# Editing a minibinder against a hydrogenase maturation protease

The target was the hydrogenase maturation protease of Ectothiorhodospira mobilis.

Target sequence: MEPLLKVIGIGSPQGEDRLGWEAARSLEGLDRVSVVCLDRPGPSLLHALEGETAVVLLDAMETDLPPGCVRLLRAADLITGGDGLSSHELGVAGTLALGRALGSLPGRLWLIGIQGRGQGGLSERERAAAFTAVRRQVQGLLQEQATGAPPGAKARDRHADPANGQ

Starting binder sequence: MTKEEYEEEEKKWYREQFAIARQKVKNSKEYSKQEKRDILRFLRVYARYPIGEDYEFPDAEDDQ

Co-folded model of the target and the binder:
């Protein structure tokens, strides 16, 4: 079955940077989802995005949010904001800015950030809750992809079809 | 290939891609003059992470 959504875990083997990889691997059983893990932004990330229509990036966050929090962001917000992500955050933002200027980004591109605890890492309970939340977010996006043009979705409109969005 | 050699090839790749991206922005029919200036400045700032803080694009004065 051809995938509807590609998940890219960005991380490294060091400390909590591996949360993106671990979250991505926890999704490998989902139907219609392909999973790839990368150890850095840059050429590999742009290549993994090439030709895709819907992609979710998973990465660790380093913000003031409670440990284990999961946040869904659109890629446009990441490019303009620059806050709240792990030590390779600038590399991801720069890679996405480059892809936007080249016209090579997917039309649907999100980031799900996973807030780490810092020294000591997340507890087993915190990790399980975070990965459950990531899975729920990914399943929601997957359902949006699967229902992108159902006949009934536009019938509830008041005659106007909104201008075609992305 | 050594780690150092790999990193230098990656920087070369970034220099090439950012140069291509900057030309596409400059030649775009879809952006206003102000949008082009903003995008070019944005690309210059973010290129410093993968390429280096002291890198200057040959066409940097176009960002003014």
């Amino acid at each position: 079955m051809e995938p509807l959504l590609k998940v890219i875990g960005i991380g490294s083997p060091q400390g909590e940077d591996r949360l993106g990889w671990e979250a991505a691997r926890s999704l490998e059983g989902l139907d219609r989802v392909s999973v790839v893990c990368l150890d850095r932004p840059g050429p590999s990330l742009l290549h993994a995005l090439e030709g895709e229509t819907a992609v979710v990036l998973l990465d660790a966050m380093e913000t003031d949010l409670p440990p284990g929090c999961v946040r869904l962001l659109r890629a446009a917000d990441l490019i303009t904001g620059g806050d709240g992500l792990s030590s390779h955050e600038l590399g991801v933002a720069g890679t996405l800015a480059l892809g936007r200027a080249l016209g090579s980004l997917p039309g649907r591109l999100w980031l799900i950030g996973i807030q780490g605890r810092g020294q000591g890492g997340l507890s087993e309970r915190e990790r399980a809750a975070a990965f459950t939340a990531v899975r729920r977010q990914v399943q929601g996006l997957l359902q949006e992809q699967a229902t992108g043009a159902p006949p009934g979705a536009k019938a509830r409109d008041r005659h106007a079809d909104p201008a075609n969005g992305q | 290939m050594t780690k150092e050699e790999y990193e230098e090839e990656e920087k070369k790749w970034y220099r090439e891609q950012f140069a291509i991206a900057r030309q596409k922005v400059k030649n775009s029919k879809e952006y206003s003059k102000q949008e082009k200036r903003d995008i070019l400045r944005f690309l210059r700032v973010y290129a410093r992470y993968p390429i280096g803080e002291d890198y200057e694009f040959p066409d940097a004065e176009d960002d003014q």

All structures and outcomes described here were predicted by a model, and none was measured in the laboratory.

## Round 1: Glu10 to Gln and Asp59 to Glu

Changing the binder's Glu10 to Gln and Asp59 to Glu left predicted binding essentially unchanged. One edit removed a charge from helix 1, and the other lengthened an acidic loop residue. Neither this variant nor the starting binder could be placed reliably on the target, and the starting binder remained the working design.

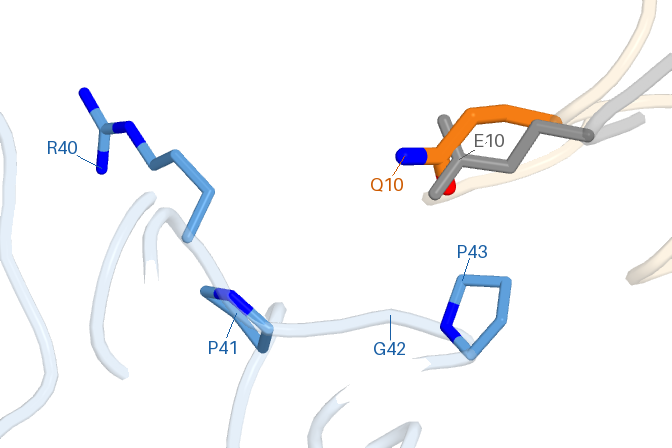
Glu10 to Gln, with the old side chain in gray, the new one in orange and target residues Arg40 through Pro43 in blue. The close-ups each come from a single predicted structure, whose polar contacts are dashed; a bond that most other predictions lack is treated as absent in the text.

## Round 2: Lys24 to Met

Lys24 to Met reduced predicted binding and was not kept. The edit replaced a positively charged side chain in helix 1 with a nonpolar one of similar length. The binding mode was uncertain both before and after, so no contact could explain the loss.

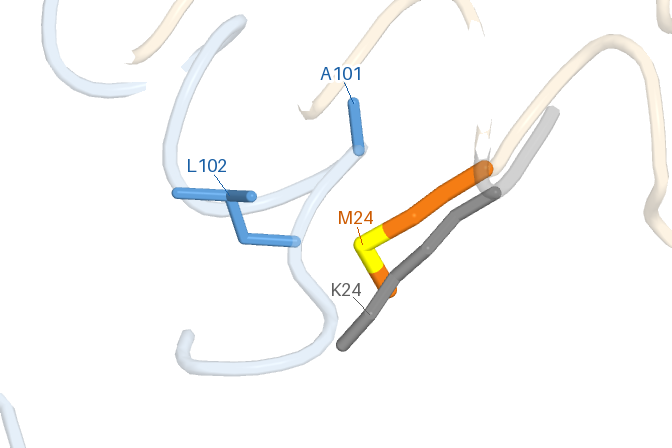
Lys24 to Met beside target residues Ala101 and Leu102.

## Round 3: Lys24 to Phe and Tyr49 to Trp

Lys24 to Phe, combined with Tyr49 to Trp, scored below the working design and was dropped. The pair added aromatic bulk to helices 1 and 2 without producing a well-defined complex. Both variants lacking Lys24 had fallen behind, although here Trp49 could equally have been responsible.

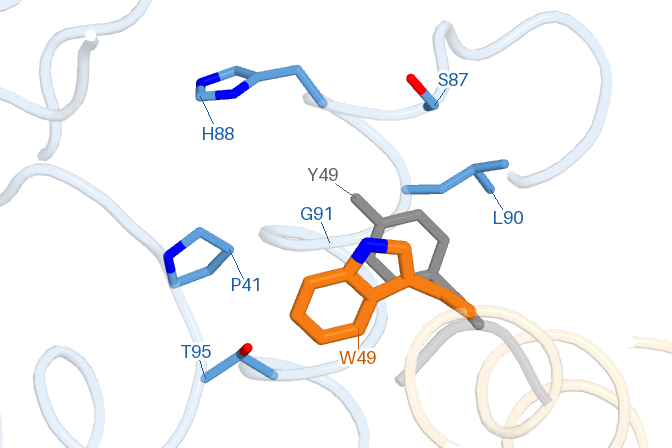
Tyr49 to Trp near the target's Ser87, His88, Leu90 and Gly91.

## Round 4: Ile39 to Glu

Ile39 to Glu improved predicted binding, and the variant became the working design. The binder now took up a credible position, with Glu39 in helix 2 forming a salt bridge to the target's Arg100. This pairing of opposite charges, which isoleucine could not offer, probably helped settle the helix against the target.

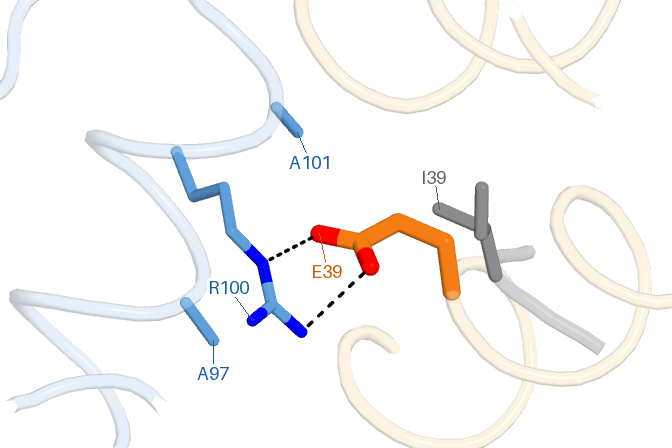
Ile39 to Glu with target residues Ala97, Arg100 and Ala101.

## Round 5: Tyr14 to Val and Gln17 to Trp

Tyr14 to Val with Gln17 to Trp came out far behind in the prediction and was discarded. Both original helix 1 residues had rested against the target's Leu98, whereas the variant had no dependable placement. Valine may have been too short to cover that leucine, or tryptophan too bulky beside it, but the effects were not separated.

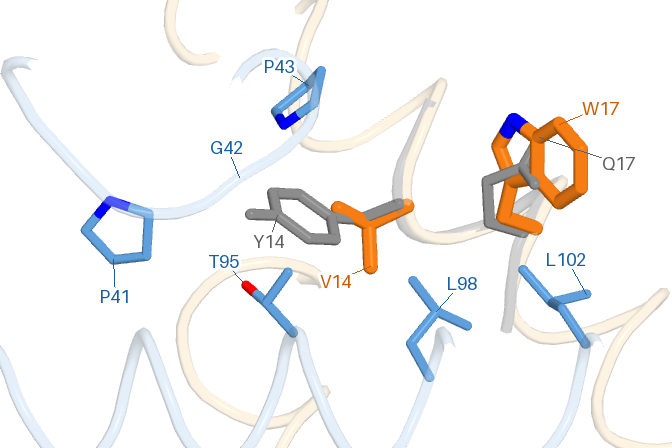
Tyr14 to Val and Gln17 to Trp, overlaid on the earlier design's pose, near target residues Pro43, Leu98 and Leu102.

## Round 6: Tyr46 to Phe

The calculation disfavored Tyr46 to Phe, so tyrosine stayed. From helix 2, Tyr46 had hydrogen-bonded to the backbone of the target's Ile79 and lain against Ile79, Leu90, Ala93 and Gly94. Phenylalanine lost the hydrogen bond and traded Leu90 for Ala97. The binder's Phe42 and Tyr49 also lost touch with target residues Thr80 and Gly91, respectively, suggesting that the hydroxyl helped seat this part of the helix.

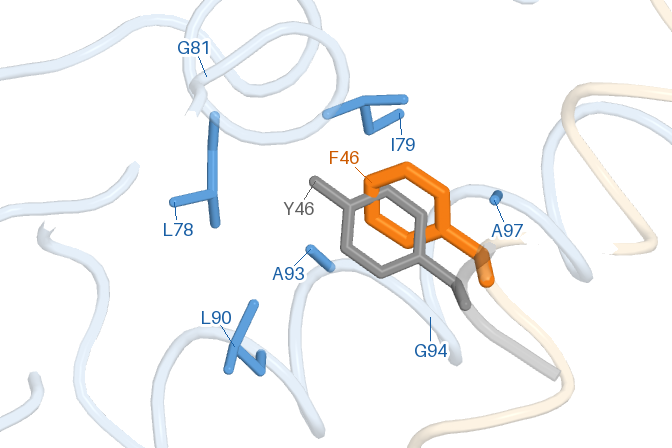
Tyr46 to Phe among the target's Ile79, Leu90, Ala93, Gly94 and Ala97.

## Round 7: Glu39 to Tyr

Glu39 to Tyr was computed to be unfavorable, and the working design kept its glutamate. The salt bridge to the target's Arg100 disappeared, and the binder's location became uncertain again. At this stage the complex apparently depended on the charge pair, which a neutral aromatic ring could not replace.

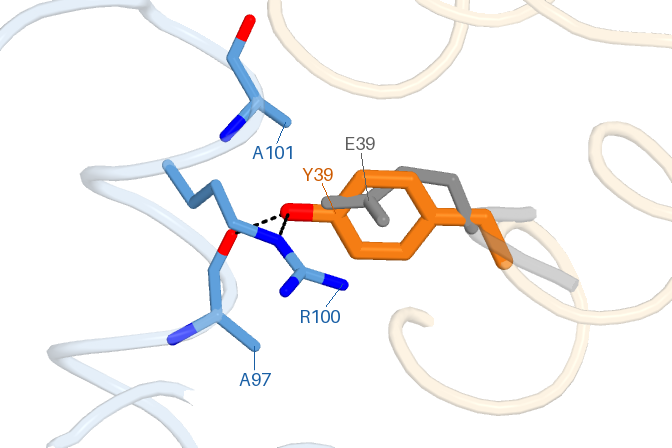
Glu39 to Tyr beside target residues Ala97, Arg100 and Ala101.

## Round 8: Tyr6 to Ile and Pro50 to Val

Together, Tyr6 to Ile and Pro50 to Val greatly improved predicted binding, and both were carried forward. Tyr6 in helix 1 had only grazed the target's Arg40, and neither new residue made a lasting target contact.

The binder shifted, however, bringing its Phe42 onto the target's Ala97 and its Leu43 onto Leu98. In exchange, binder residue Trp13 left Leu98, Phe42 left Thr80, and Tyr46 gave up its hydrogen bond to Ile79. Proline restricts the backbone and lacks an amide hydrogen, so removing it may have let helix 2 sit differently, but neither edit was tried alone.

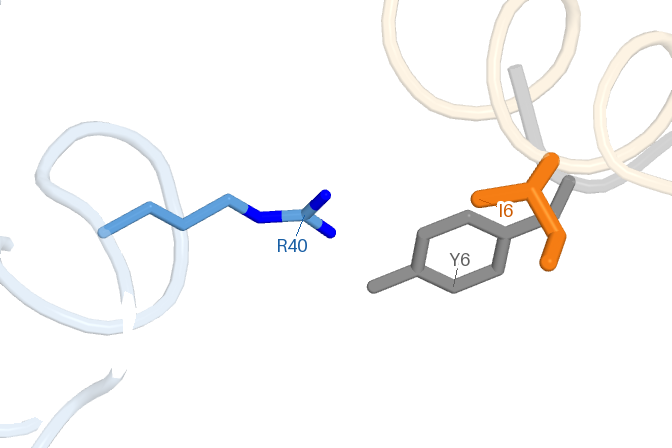
Tyr6 to Ile near the target's Arg40, with the old binder overlaid on the new pose.

## Round 9: Val25 to Leu and Phe42 to Met

The variant with Val25 to Leu and Phe42 to Met scored far below the working design and was set aside. In helix 1, Leu25 still met the target's Ala101. In helix 2, Phe42 had covered target residues Ile79, Leu90, Ala93, Gly94 and Ala97, but methionine reached only Ile79. The binder moved, and its Leu43 came off the target's Leu98.

Losing the ring was the likelier cause. Alanine and glycine leave a shallow surface on a helix, which a flat ring can cover better than a thin, flexible chain.

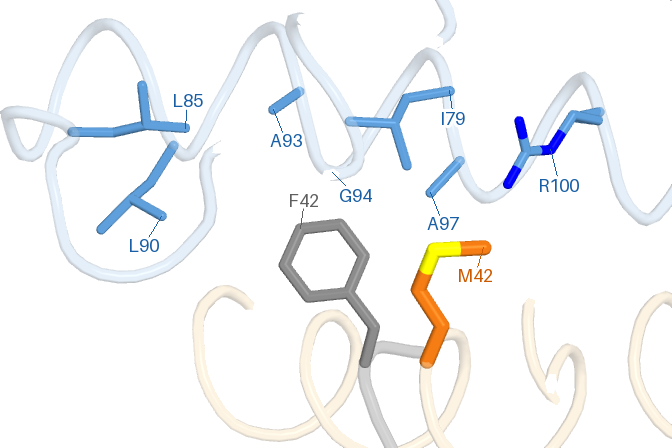
Phe42 to Met with the target's Ile79, Leu90, Ala93, Gly94 and Ala97.

## Round 10: Ile20 to Phe

Predicted binding was sharply reduced by Ile20 to Phe, which was rejected. Either side chain at this helix 1 position touched the target's Leu102, but with phenylalanine the binder shifted. Its Tyr14 lost target residues Pro43 and Leu98, and its Phe42 lost Ala97. The larger ring seemed to fit only by displacing the binder, and new contacts from the binder's Trp13 and Tyr46 did not compensate.

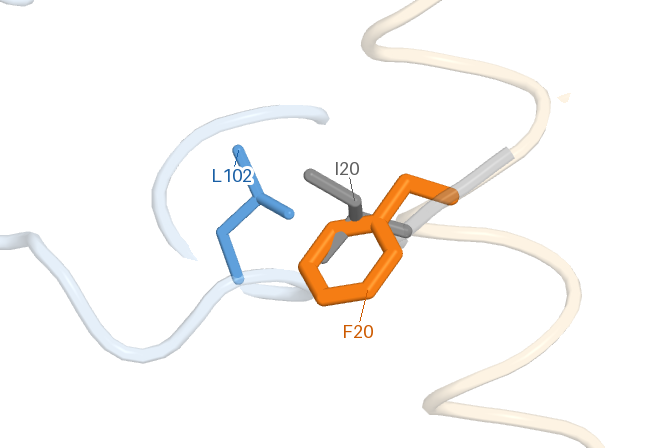
Ile20 to Phe next to target residue Leu102.

## Round 11: Ala21 to Ile and Phe42 to Tyr

Ala21 to Ile plus Phe42 to Tyr was strongly disfavored by the calculation, and neither edit was kept. Ala21 in helix 1 had sat against the target's Leu102, and Phe42 on the nonpolar patch around Ala93. The variant had no clear binding mode. Crowding by isoleucine and burial of an unpaired tyrosine hydroxyl were both plausible causes.

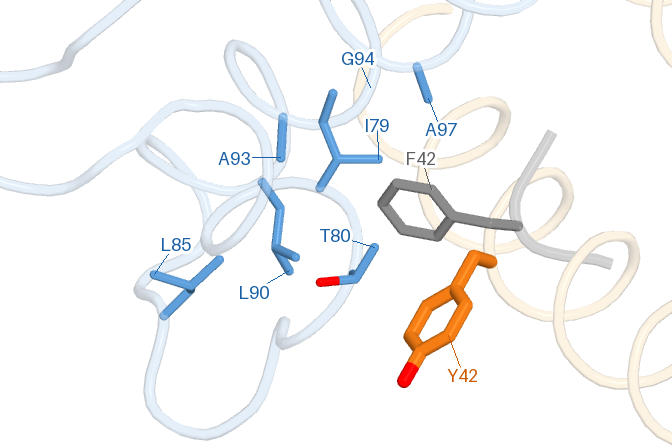
Phe42 to Tyr near target residues Ile79, Leu85, Leu90, Ala93 and Ala97.

## Round 12: Glu10 to Ile and Phe42 to Lys

Making Glu10 to Ile alongside Phe42 to Lys greatly reduced predicted binding, so the working design stood. Glu10 had formed a salt bridge with the target's Arg40 and leaned on Pro43, while isoleucine merely brushed Pro43. Lys42 gave up the ring's nonpolar contacts and put a positive charge near the target's Arg100, and the binder changed position. The lost attraction, lost packing and new repulsion could all have contributed.

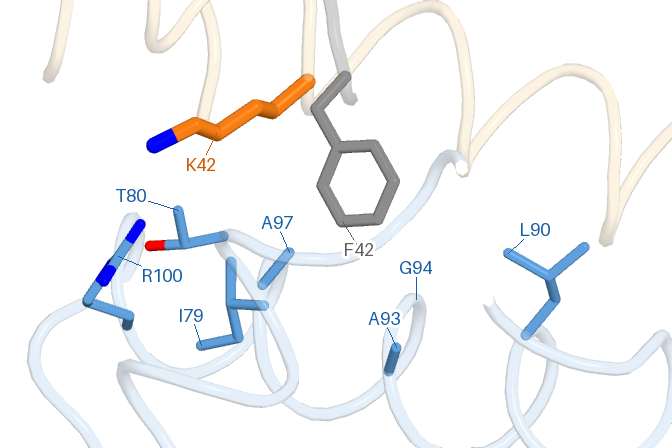
Phe42 to Lys with the target's Ile79, Ala93, Ala97 and Arg100.

## Round 13: Phe42 to Leu and Tyr49 to Phe

Phe42 to Leu with Tyr49 to Phe came out behind in the prediction and was not adopted. Leu42 made only glancing contact with target residues Ile79, Thr80 and Arg100. Phe49 stayed against the target's Ser87 and Leu90 but lacked the hydroxyl that had bonded to the Ser87 backbone. The binder also shifted, and either loss might have loosened the hold of helix 2.

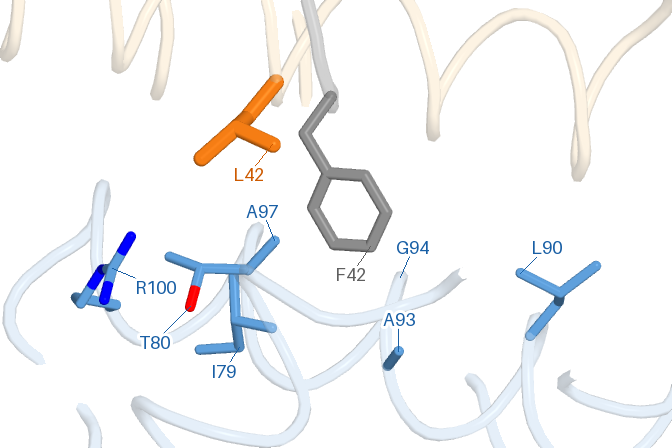
Phe42 to Leu among target residues Ile79, Thr80, Leu90 and Arg100.

## Round 14: Ile6 to Phe and Glu39 to Ile

Ile6 to Phe with Glu39 to Ile scored above the working design and replaced it. Phe6 lightly touched the target's Arg40, where Ile6 had made no persistent contact. By this point Glu39 no longer formed its salt bridge and only skimmed target residues Ala97, Arg100 and Ala101, which may explain why it had become dispensable. The restored Ile39 just reached Arg100. These faint contacts did not account for the gain, and neither edit could be credited alone.

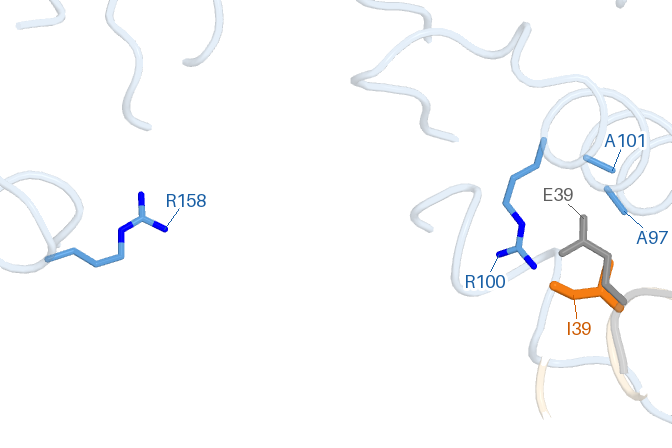
Glu39 to Ile near the target's Ala97, Arg100, Ala101 and Arg158.

## Round 15: Val25 to Ile

Val25 to Ile scored about level with the working design and was not retained. Both residues met the target's Ala101, although the binder's Tyr46 lost contact with Leu90 in the variant. The site appeared to tolerate an extra carbon without benefiting from it.

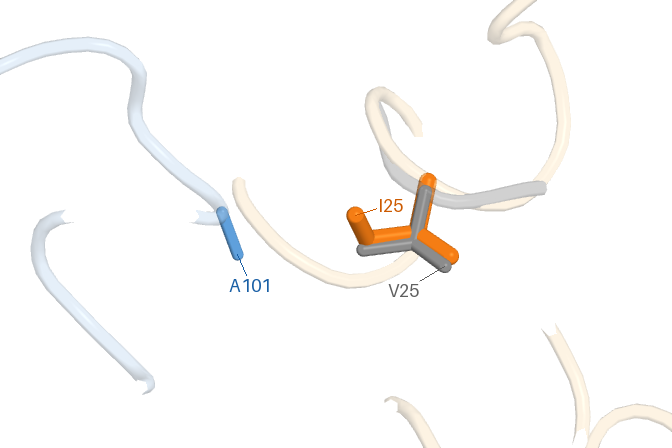
Val25 to Ile beside target residue Ala101.

## Round 16: Pro58 to Phe

Predicted binding was effectively unchanged by Pro58 to Phe, and proline stayed. This loop position made no sustained target contact with either residue, so the added ring presumably had no target surface to cover.

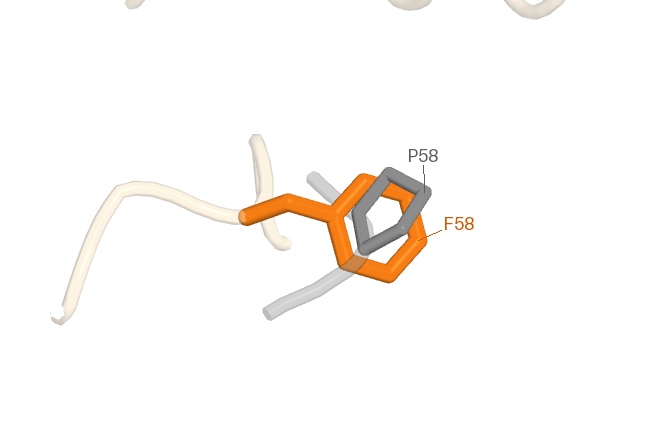
Pro58 to Phe, with no target residue close enough to show.

## Round 17: Gln17 to Met

Gln17 to Met was computed to be roughly neutral and was not carried forward. Methionine preserved the contact with the target's Leu98 and also reached Leu102. A nonpolar chain was chemically suited to those leucines, yet the added contact brought no clear advantage.

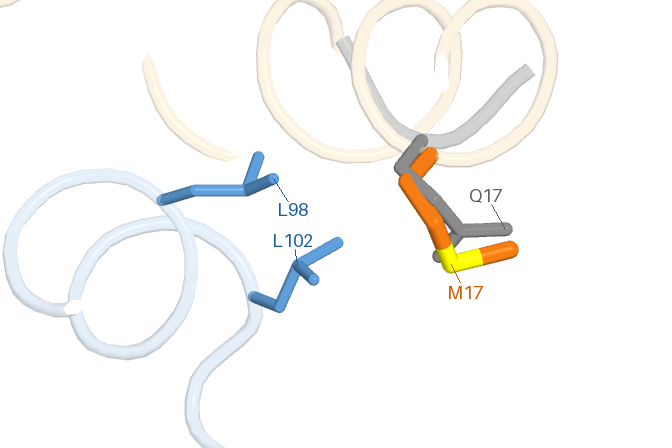
Gln17 to Met with the target's Leu98 and Leu102.

## Round 18: Trp13 to Met and Val25 to Ile

With Trp13 to Met and Val25 to Ile, the binder fell far behind in the prediction, and both edits were dropped. Trp13 in helix 1 had covered the target's Pro43 and Leu46, and the variant could no longer be placed with confidence. Because Val25 to Ile alone had been about neutral, the loss pointed to Trp13, whose broad ring probably provided a surface that methionine could not match.

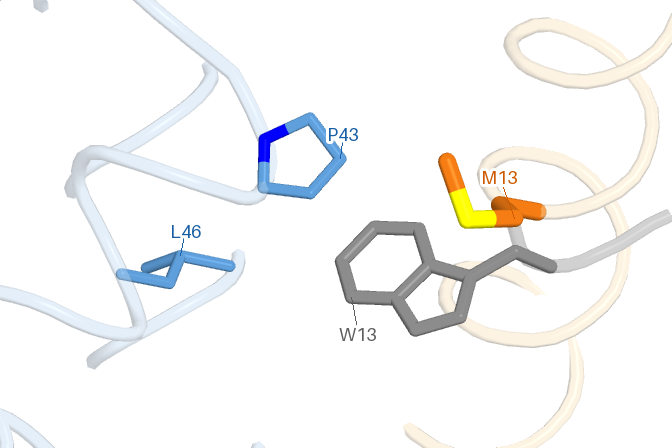
Trp13 to Met next to target residues Pro43 and Leu46.

## Round 19: Ile20 to Val and Phe42 to Leu

Ile20 to Val combined with Phe42 to Leu reduced predicted binding, leaving the working design as it was. Val20 kept its contact with the target's Leu102. Phe42 had spanned target residues Leu85, Leu90, Ala93, Gly94 and Ala97, whereas leucine held only the alanines and picked up Ile79. Elsewhere, the binder's Ala21 lost the target's Ala101, and its Tyr46 gained Gly91. Poorer coverage by Leu42 was a plausible cause, though the shorter Val20 may have contributed.

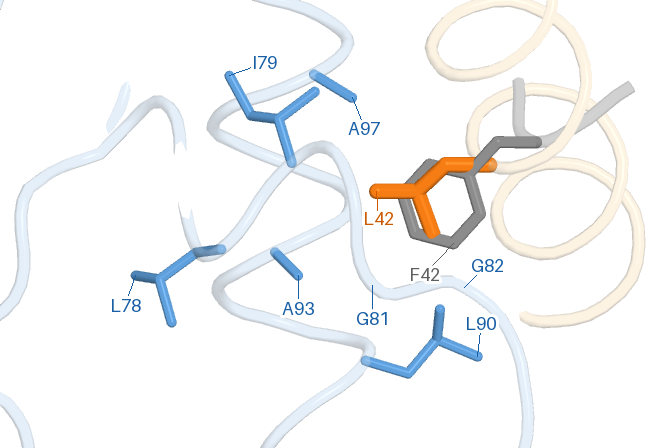
Phe42 to Leu near the target's Ile79, Leu90, Ala93 and Ala97.

## The final design

The best design was the one from round 14, which scored far above the starting binder. Its net edits were Tyr6 to Phe and Pro50 to Val, since position 39 had returned to isoleucine.

Final binder sequence: MTKEEFEEEEKKWYREQFAIARQKVKNSKEYSKQEKRDILRFLRVYARYVIGEDYEFPDAEDDQ

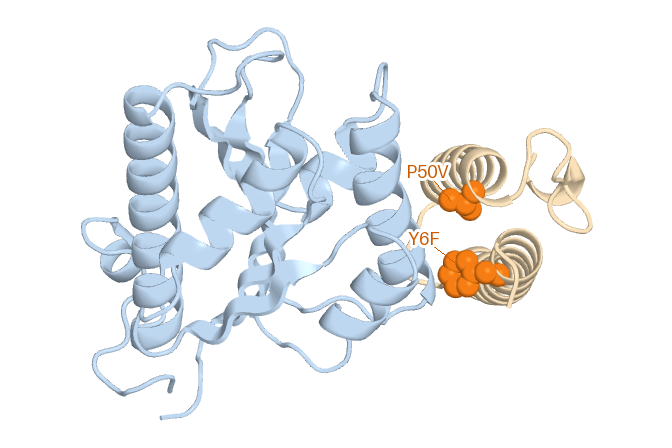
The whole final complex, with the target in pale blue, the binder in pale orange and the side chains that differ from the start, Phe6 and Val50, as orange spheres.

## What the predictions favored against this target

The final interface was confidently predicted, with two binder helices covering a largely nonpolar surface. On helix 2, the predictions favored a flat, nonpolar ring at position 42, over the target's Leu90, Ala93, Gly94 and Ala97. Every variant with Met, Tyr, Lys or Leu there fell behind, although each carried another edit. The binder's Leu43 and Val45 extended this nonpolar face. Tyrosine was preferred at 46 and, less certainly, at 49, and in the final model these hydrogen-bonded to the target's Thr95 and Ser87 backbone, respectively.

On helix 1, the favored arrangement had an acidic Glu10 facing the target's Arg40 and a large aromatic Trp13 on Pro43 and Leu46. The binder's Tyr14, Gln17 and Phe18 surrounded the target's Leu98, while compact Ile20, Ala21 and Val25 fitted against Ala101 and Leu102. The binder's Lys24 hydrogen-bonded to the Leu102 backbone. Met17 and Ile25 were each tolerated.

The predictions argued against aromatic bulk at binder position 20, replacing the rings at 13 or 42, and placing positive charge near the target's Arg100. An acid at 39 helped while it could pair with that arginine, but was later dispensable. The largest predicted gain came from edits without steady target contacts, so the calculations favored keeping the contact residues and adjusting nearby positions that may influence how the helices sit.